# Side-chain preferences of a minibinder against a zinc-ribbon protein

The target was a zinc-ribbon domain-containing protein from Mucilaginibacter, possibly a single domain of it. Its site spanned helices and loops bearing basic, polar and hydrophobic side chains.

Target sequence: METVTPGNANYIITHYMGLLTEPEMIALKHHRHSLKLREMPDSEIRTKIYLRNQWLTDEPEILAQLEEGYVKFILNCAERILKEQPNEVFFNWCPKCGKLARTPQAKQCRFCGYDWHEQATSDSTLR

Starting 90-residue minibinder: QEEEEEEEEEEEEAEERSERISKLMKLLDNLISILDSLERLEDSSESQNEAQQRLISAAIPIAVPAVDIISPLIDELDEAEAAAEAEQQQ

All structures and binding outcomes here were computed rather than measured. Mutations always refer to the binder, and each design was built on and compared with the best so far, called the current lead.

## 1. Ser33Asp, Val67Ile, Glu85Gln and Gln89Asn

In the binder's first helix, Ser33 hydrogen-bonded to target Arg46. In its second, Val67 and Gln89 rested against target Ile49 and Tyr16, while Glu85 grazed target Thr14, His15 and Met17. The verdict on the four mutations was a large predicted gain, and this design became the current lead.

Asp33 formed a salt bridge with target Arg46, and Ile67 preserved the packing. New hydrogen bonds joined Gln85 to the target's Thr14 backbone, Asn89 to its His15 backbone and Gln105, and binder Asp75 to its Trp55. Charge pairing and hydrogen bonding plausibly both helped, although no mutation was isolated.

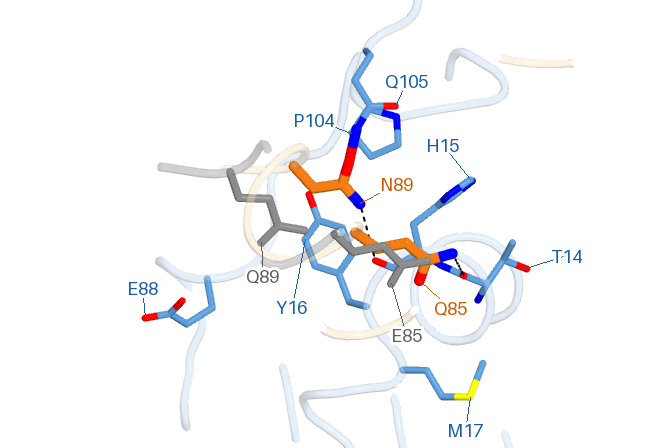
Gln89Asn and Glu85Gln near target Thr14, His15, Tyr16 and Gln105, with old side chains gray, new ones orange and target residues blue. In every panel, a dashed line is a polar contact in that particular model; the discussion ignores those that don't recur across predictions.

## 2. Asp33Glu and Ser71Ala

Asp33 paired with target Arg46, and Ser71 hydrogen-bonded to target Asn53. The model suggested that these mutations lowered affinity. Glu33 scarcely reached the arginine, Ala71 held the asparagine through a backbone hydrogen bond, and binder Glu39 left target Ile45. The longer acid may have suited the salt bridge poorly.

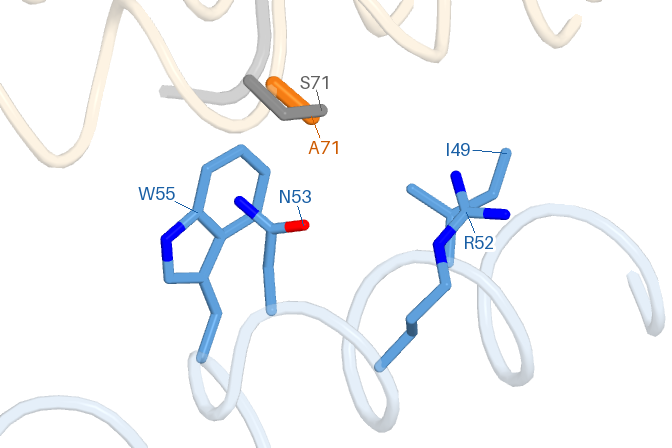
Ser71Ala beside target Asn53 and Trp55.

## 3. Glu7Lys, Glu11Ala, Asp33Glu and Asn89Val

Glu7 and Asn89 hydrogen-bonded to the target backbone at Lys107 and His15, while Glu11 and Asp33 paired with target Arg102 and Arg46. With the mutations in place, predicted binding was far weaker than for the current lead. All those interactions disappeared, though Val89 still lay against target Tyr16. The cost could not be assigned to one position.

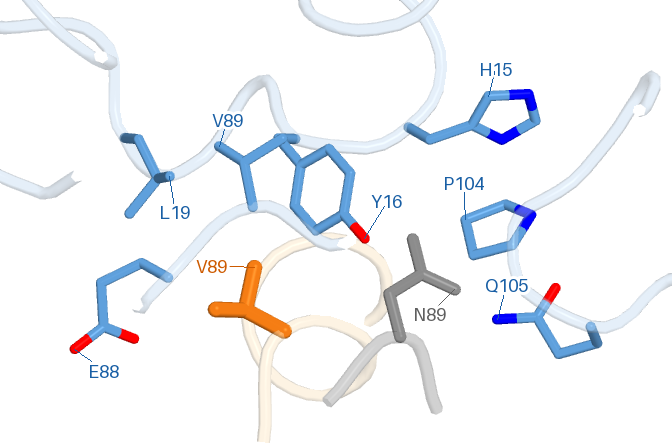
Asn89Val near target His15, Tyr16 and Glu88.

## 4. Ile32Phe

Ile32, in the first helix, nestled among target Ile45, Arg46 and Ile49. Its mutation produced a large predicted loss. The binder could no longer be placed reliably, suggesting that an aromatic ring was too bulky for this niche.

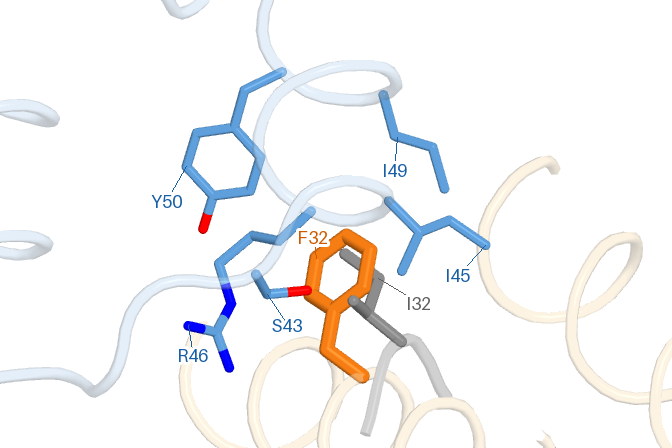
Ile32Phe among target Ile45, Arg46 and Ile49.

## 5. Met25Ile, Glu39Met, Arg40His and Gln88Ser

Met25 contacted target Tyr50 and Trp55, Glu39 target Ile45, and Gln88 target Gln105; Arg40 had no stable partner. Modelled affinity fell below that of the current lead. Ile25 and Met39 made only glancing contacts, while Ser88 made a backbone hydrogen bond to target Gln105. The shorter, branched isoleucine perhaps lacked methionine's reach toward the aromatic rings.

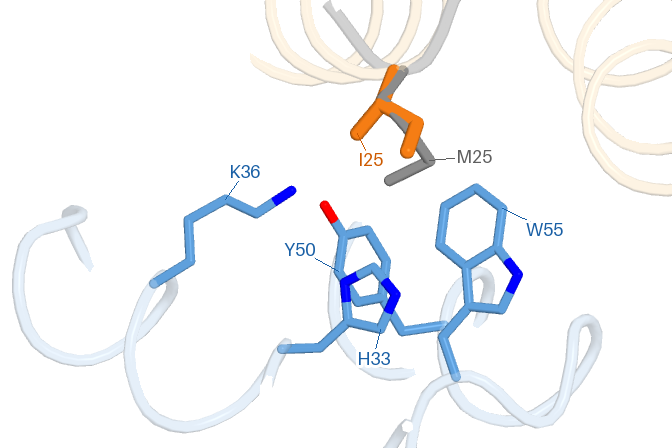
Met25Ile facing target Tyr50 and Trp55.

## 6. Asp68Tyr and Ser71Lys

On the second helix, Asp68 formed a salt bridge with target Arg52, beside the bond from Ser71 to target Asn53. With both mutated, computed binding was far weaker, and no dependable arrangement emerged. Removing an acid while adding a base near the arginine probably hurt, as might the extra bulk.

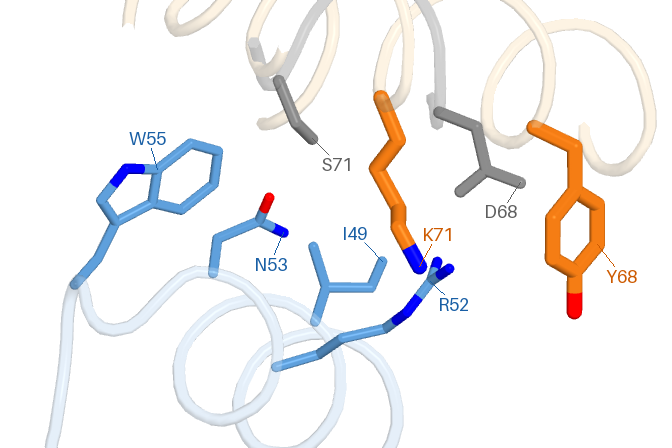
Ser71Lys and Asp68Tyr near target Arg52 and Asn53.

## 7. Glu7Gln and Asp36Pro

Glu7 hydrogen-bonded to the backbone of target Lys107, and Asp36 to target Ser43. The prediction for this pair was a loss. Gln7 shifted to target Gln105 and Ala106, while Pro36 settled against target Ile45, which binder Glu39 no longer touched. Proline lacks a hydrogen-bonding side chain and may also have distorted the first helix.

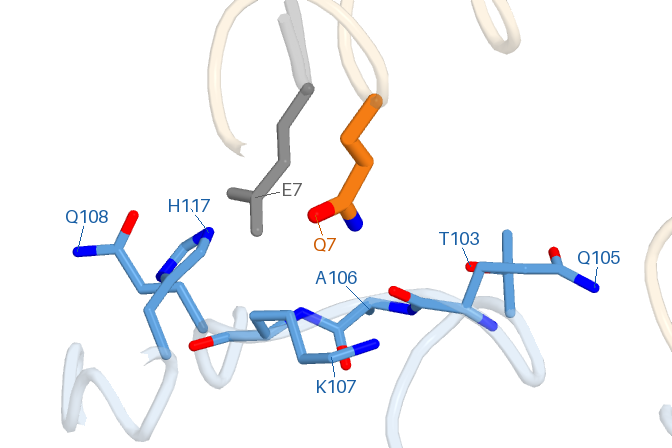
Glu7Gln beside target Gln105, Ala106 and Lys107.

## 8. Glu7Arg and Ser71Thr

Glu7 and Ser71 linked separate helices to target Lys107 and Asn53. The model suggested that mutating them left affinity lower than before. Thr71 kept its hydrogen bond, but Arg7 only brushed the target, and binder Asp75 lost its bond to target Trp55. A positive charge may have been unwelcome near the lysine.

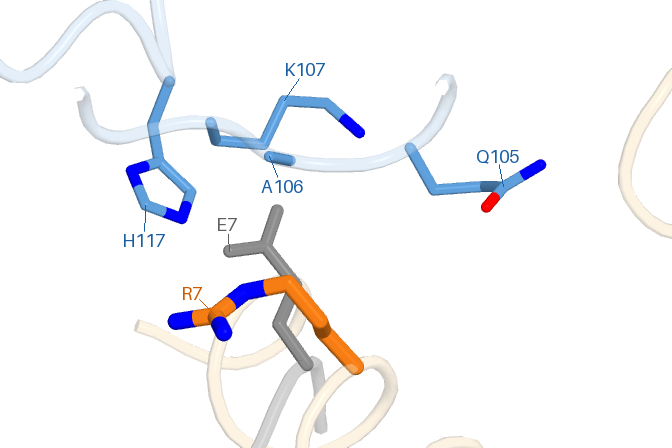
Glu7Arg near target Gln105, Lys107 and His117, with the old binder overlaid on the new pose.

## 9. Glu3Ala, Glu4Arg, Ser71Gln and Gln85Ala

Glu3 lay against target His117, which Glu4 grazed; Ser71 engaged target Asn53, and Gln85 target Thr14 and His15. With these mutations, predicted binding was much weaker. Arg4 contacted the target's His117 and Gln71 its Asn53 and Trp55, but both alanines were disengaged. Binder Glu11 and Asp75 also lost polar interactions, so the losses apparently outweighed the added packing.

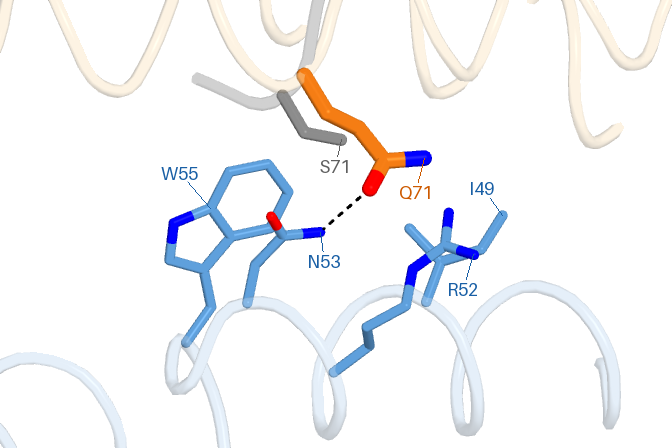
Ser71Gln beside target Asn53 and Trp55.

## 10. Glu11Lys

Glu11, early in the first helix, formed a salt bridge with target Arg102. The computed verdict on reversing its charge was roughly neutral, and the current lead stood. Lys11 sat near the like-charged arginine, implying that the bridge contributed little, perhaps because water screened it.

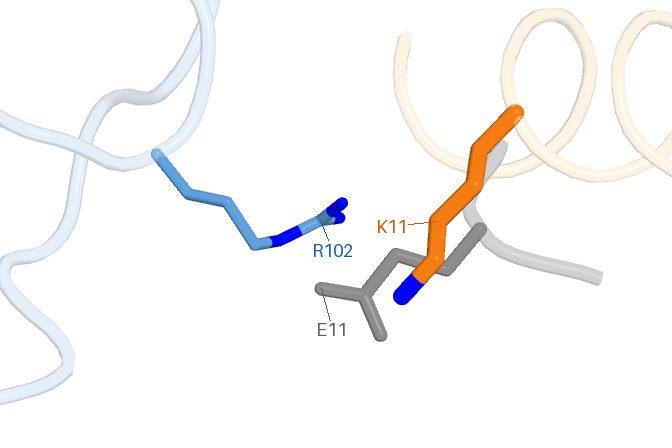
Glu11Lys opposite target Arg102.

## 11. Leu28Gly and Gln88Ala

Leu28 leaned on target Trp55, and Gln88 on target Gln105. The model indicated far lower affinity and gave no reliable placement. Glycine removed a hydrophobic partner for the tryptophan and may have loosened the first helix, although this design alone could not separate the mutations.

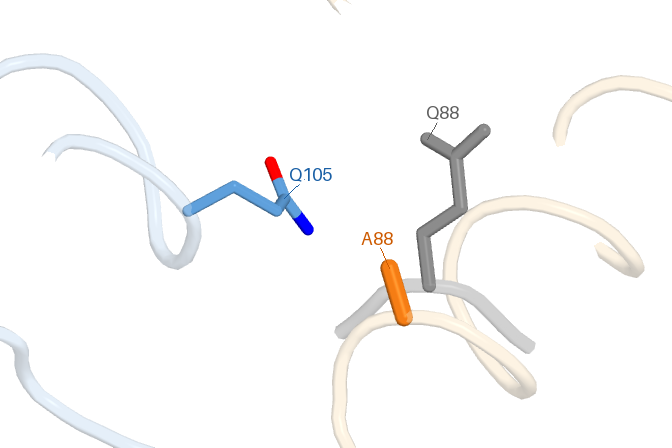
Gln88Ala beside target Gln105.

## 12. Asp33Glu and Leu35Glu

Asp33 paired with target Arg46, while Leu35 covered target Ile45. With glutamate at both positions, predicted binding was far weaker and the complex's geometry uncertain. Placing a charge against a hydrophobic side chain plausibly compounded any cost of lengthening residue 33.

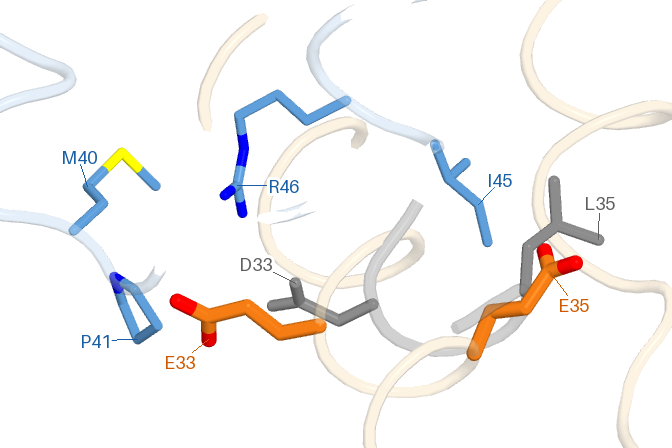
Asp33Glu and Leu35Glu near target Ile45 and Arg46.

## 13. Glu81Val and Ala82Ile

Neither Glu81 nor Ala82, late in the second helix, touched the target consistently. The result was a predicted gain, and both mutations entered the current lead. Ile82 packed against target Met17, which Val81 only skimmed. The added hydrophobic contact was a likely reason, though neither mutation was tested alone.

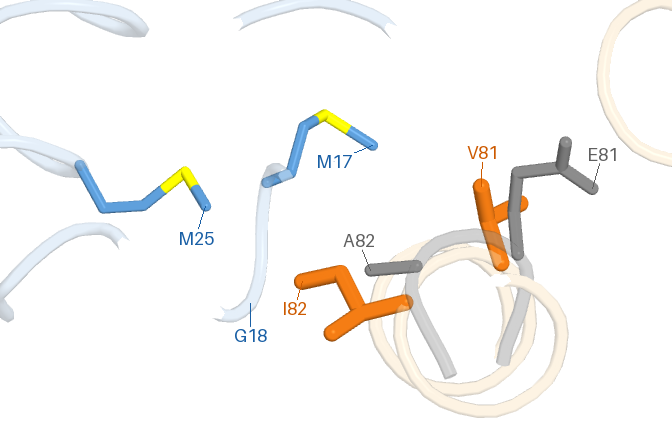
Ala82Ile and Glu81Val near target Met17, Gly18 and Met25.

## 14. Asp78Glu

Asp78, on the second helix, hardly reached target Lys29. The model suggested that the mutation raised affinity, and it was carried forward. Glu78 formed a salt bridge with the lysine, presumably because its extra methylene closed the gap. The gain came despite binder Glu4 approaching the like-charged target Asp115.

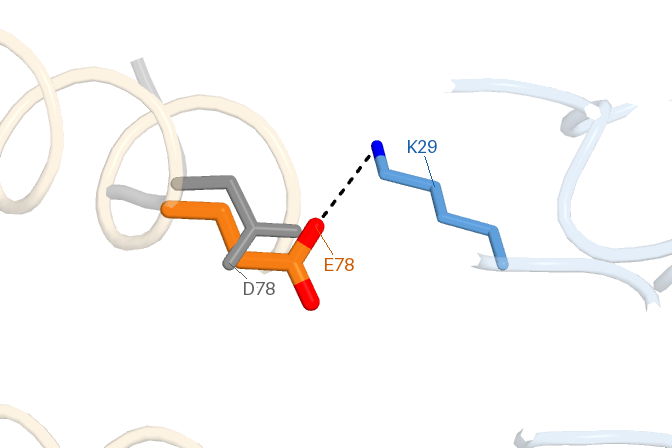
Asp78Glu opposite target Lys29.

## 15. Gln1Ser and Gln88Ala

The terminal Gln1 had no lasting partner, while Gln88 met target Gln105 through packing and a backbone hydrogen bond. With both mutations, predicted binding about matched the current lead, which was retained. Ser1 remained free and Ala88 kept both interactions. The glutamine side chain thus seemed dispensable, pointing to Leu28Gly as the main liability in design 11.

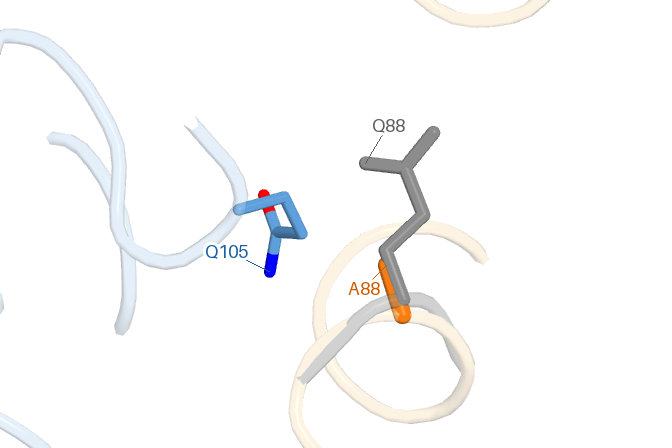
Gln88Ala next to target Gln105.

## 16. Asp29Tyr

Asp29, in the first helix, formed salt bridges with target Lys36 and Arg46, hydrogen-bonded to target Tyr50 and touched target Met40. The verdict was a large predicted loss. Tyr29 hydrogen-bonded to target His33 and packed against nearby side chains, but the salt bridges vanished, and binder Met25, Ile32 and Ile74 each lost packing. A neutral ring apparently could not replace a compact acid between basic residues.

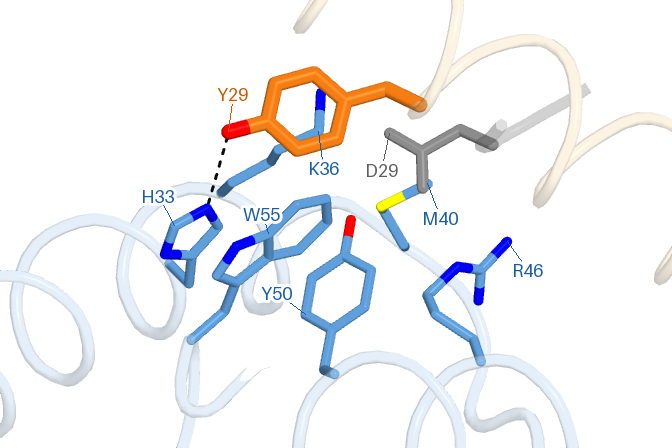
Asp29Tyr among target His33, Lys36, Arg46 and Tyr50.

## The final design and the target's preferences

Design 14 was the best overall, with far stronger predicted binding than the start and a confidently modelled interface. It carried Ser33Asp, Val67Ile, Asp78Glu, Glu81Val, Ala82Ile, Glu85Gln and Gln89Asn.

Final sequence: QEEEEEEEEEEEEAEERSERISKLMKLLDNLIDILDSLERLEDSSESQNEAQQRLISAAIPIAVPAIDIISPLIDELEEAVIAAQAEQNQ

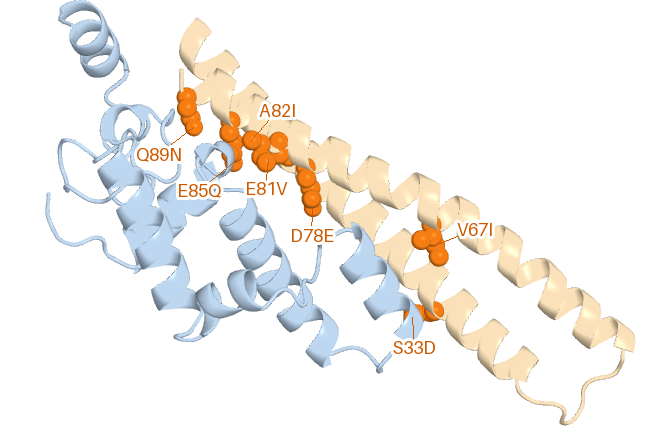
The final complex, with the target pale blue, the binder pale orange and side chains differing from the start as orange spheres.

The predictions favored acids of suitable length opposite the target's basic helical residues: binder Asp29 between target Lys36 and Arg46, Asp33 at target Arg46, Asp68 at target Arg52 and Glu78 at target Lys29. They also favored nonaromatic hydrophobic side chains, with binder Met25 and Leu28 on target Trp55, Ile32 and Leu35 around target Ile45, and Ile82 on target Met17. Binder Ser71, Gln85 and Asn89 supplied neutral hydrogen-bonding groups. Single mutations supported the choices at positions 29, 32 and 78; the rest were inferred from combinations.

Binder positions 1, 11 and 88 appeared tolerant. The predictions argued against aromatic rings at 29 or 32 and, less directly, against glycine at 28, glutamate at 33 or 35, and proline at 36.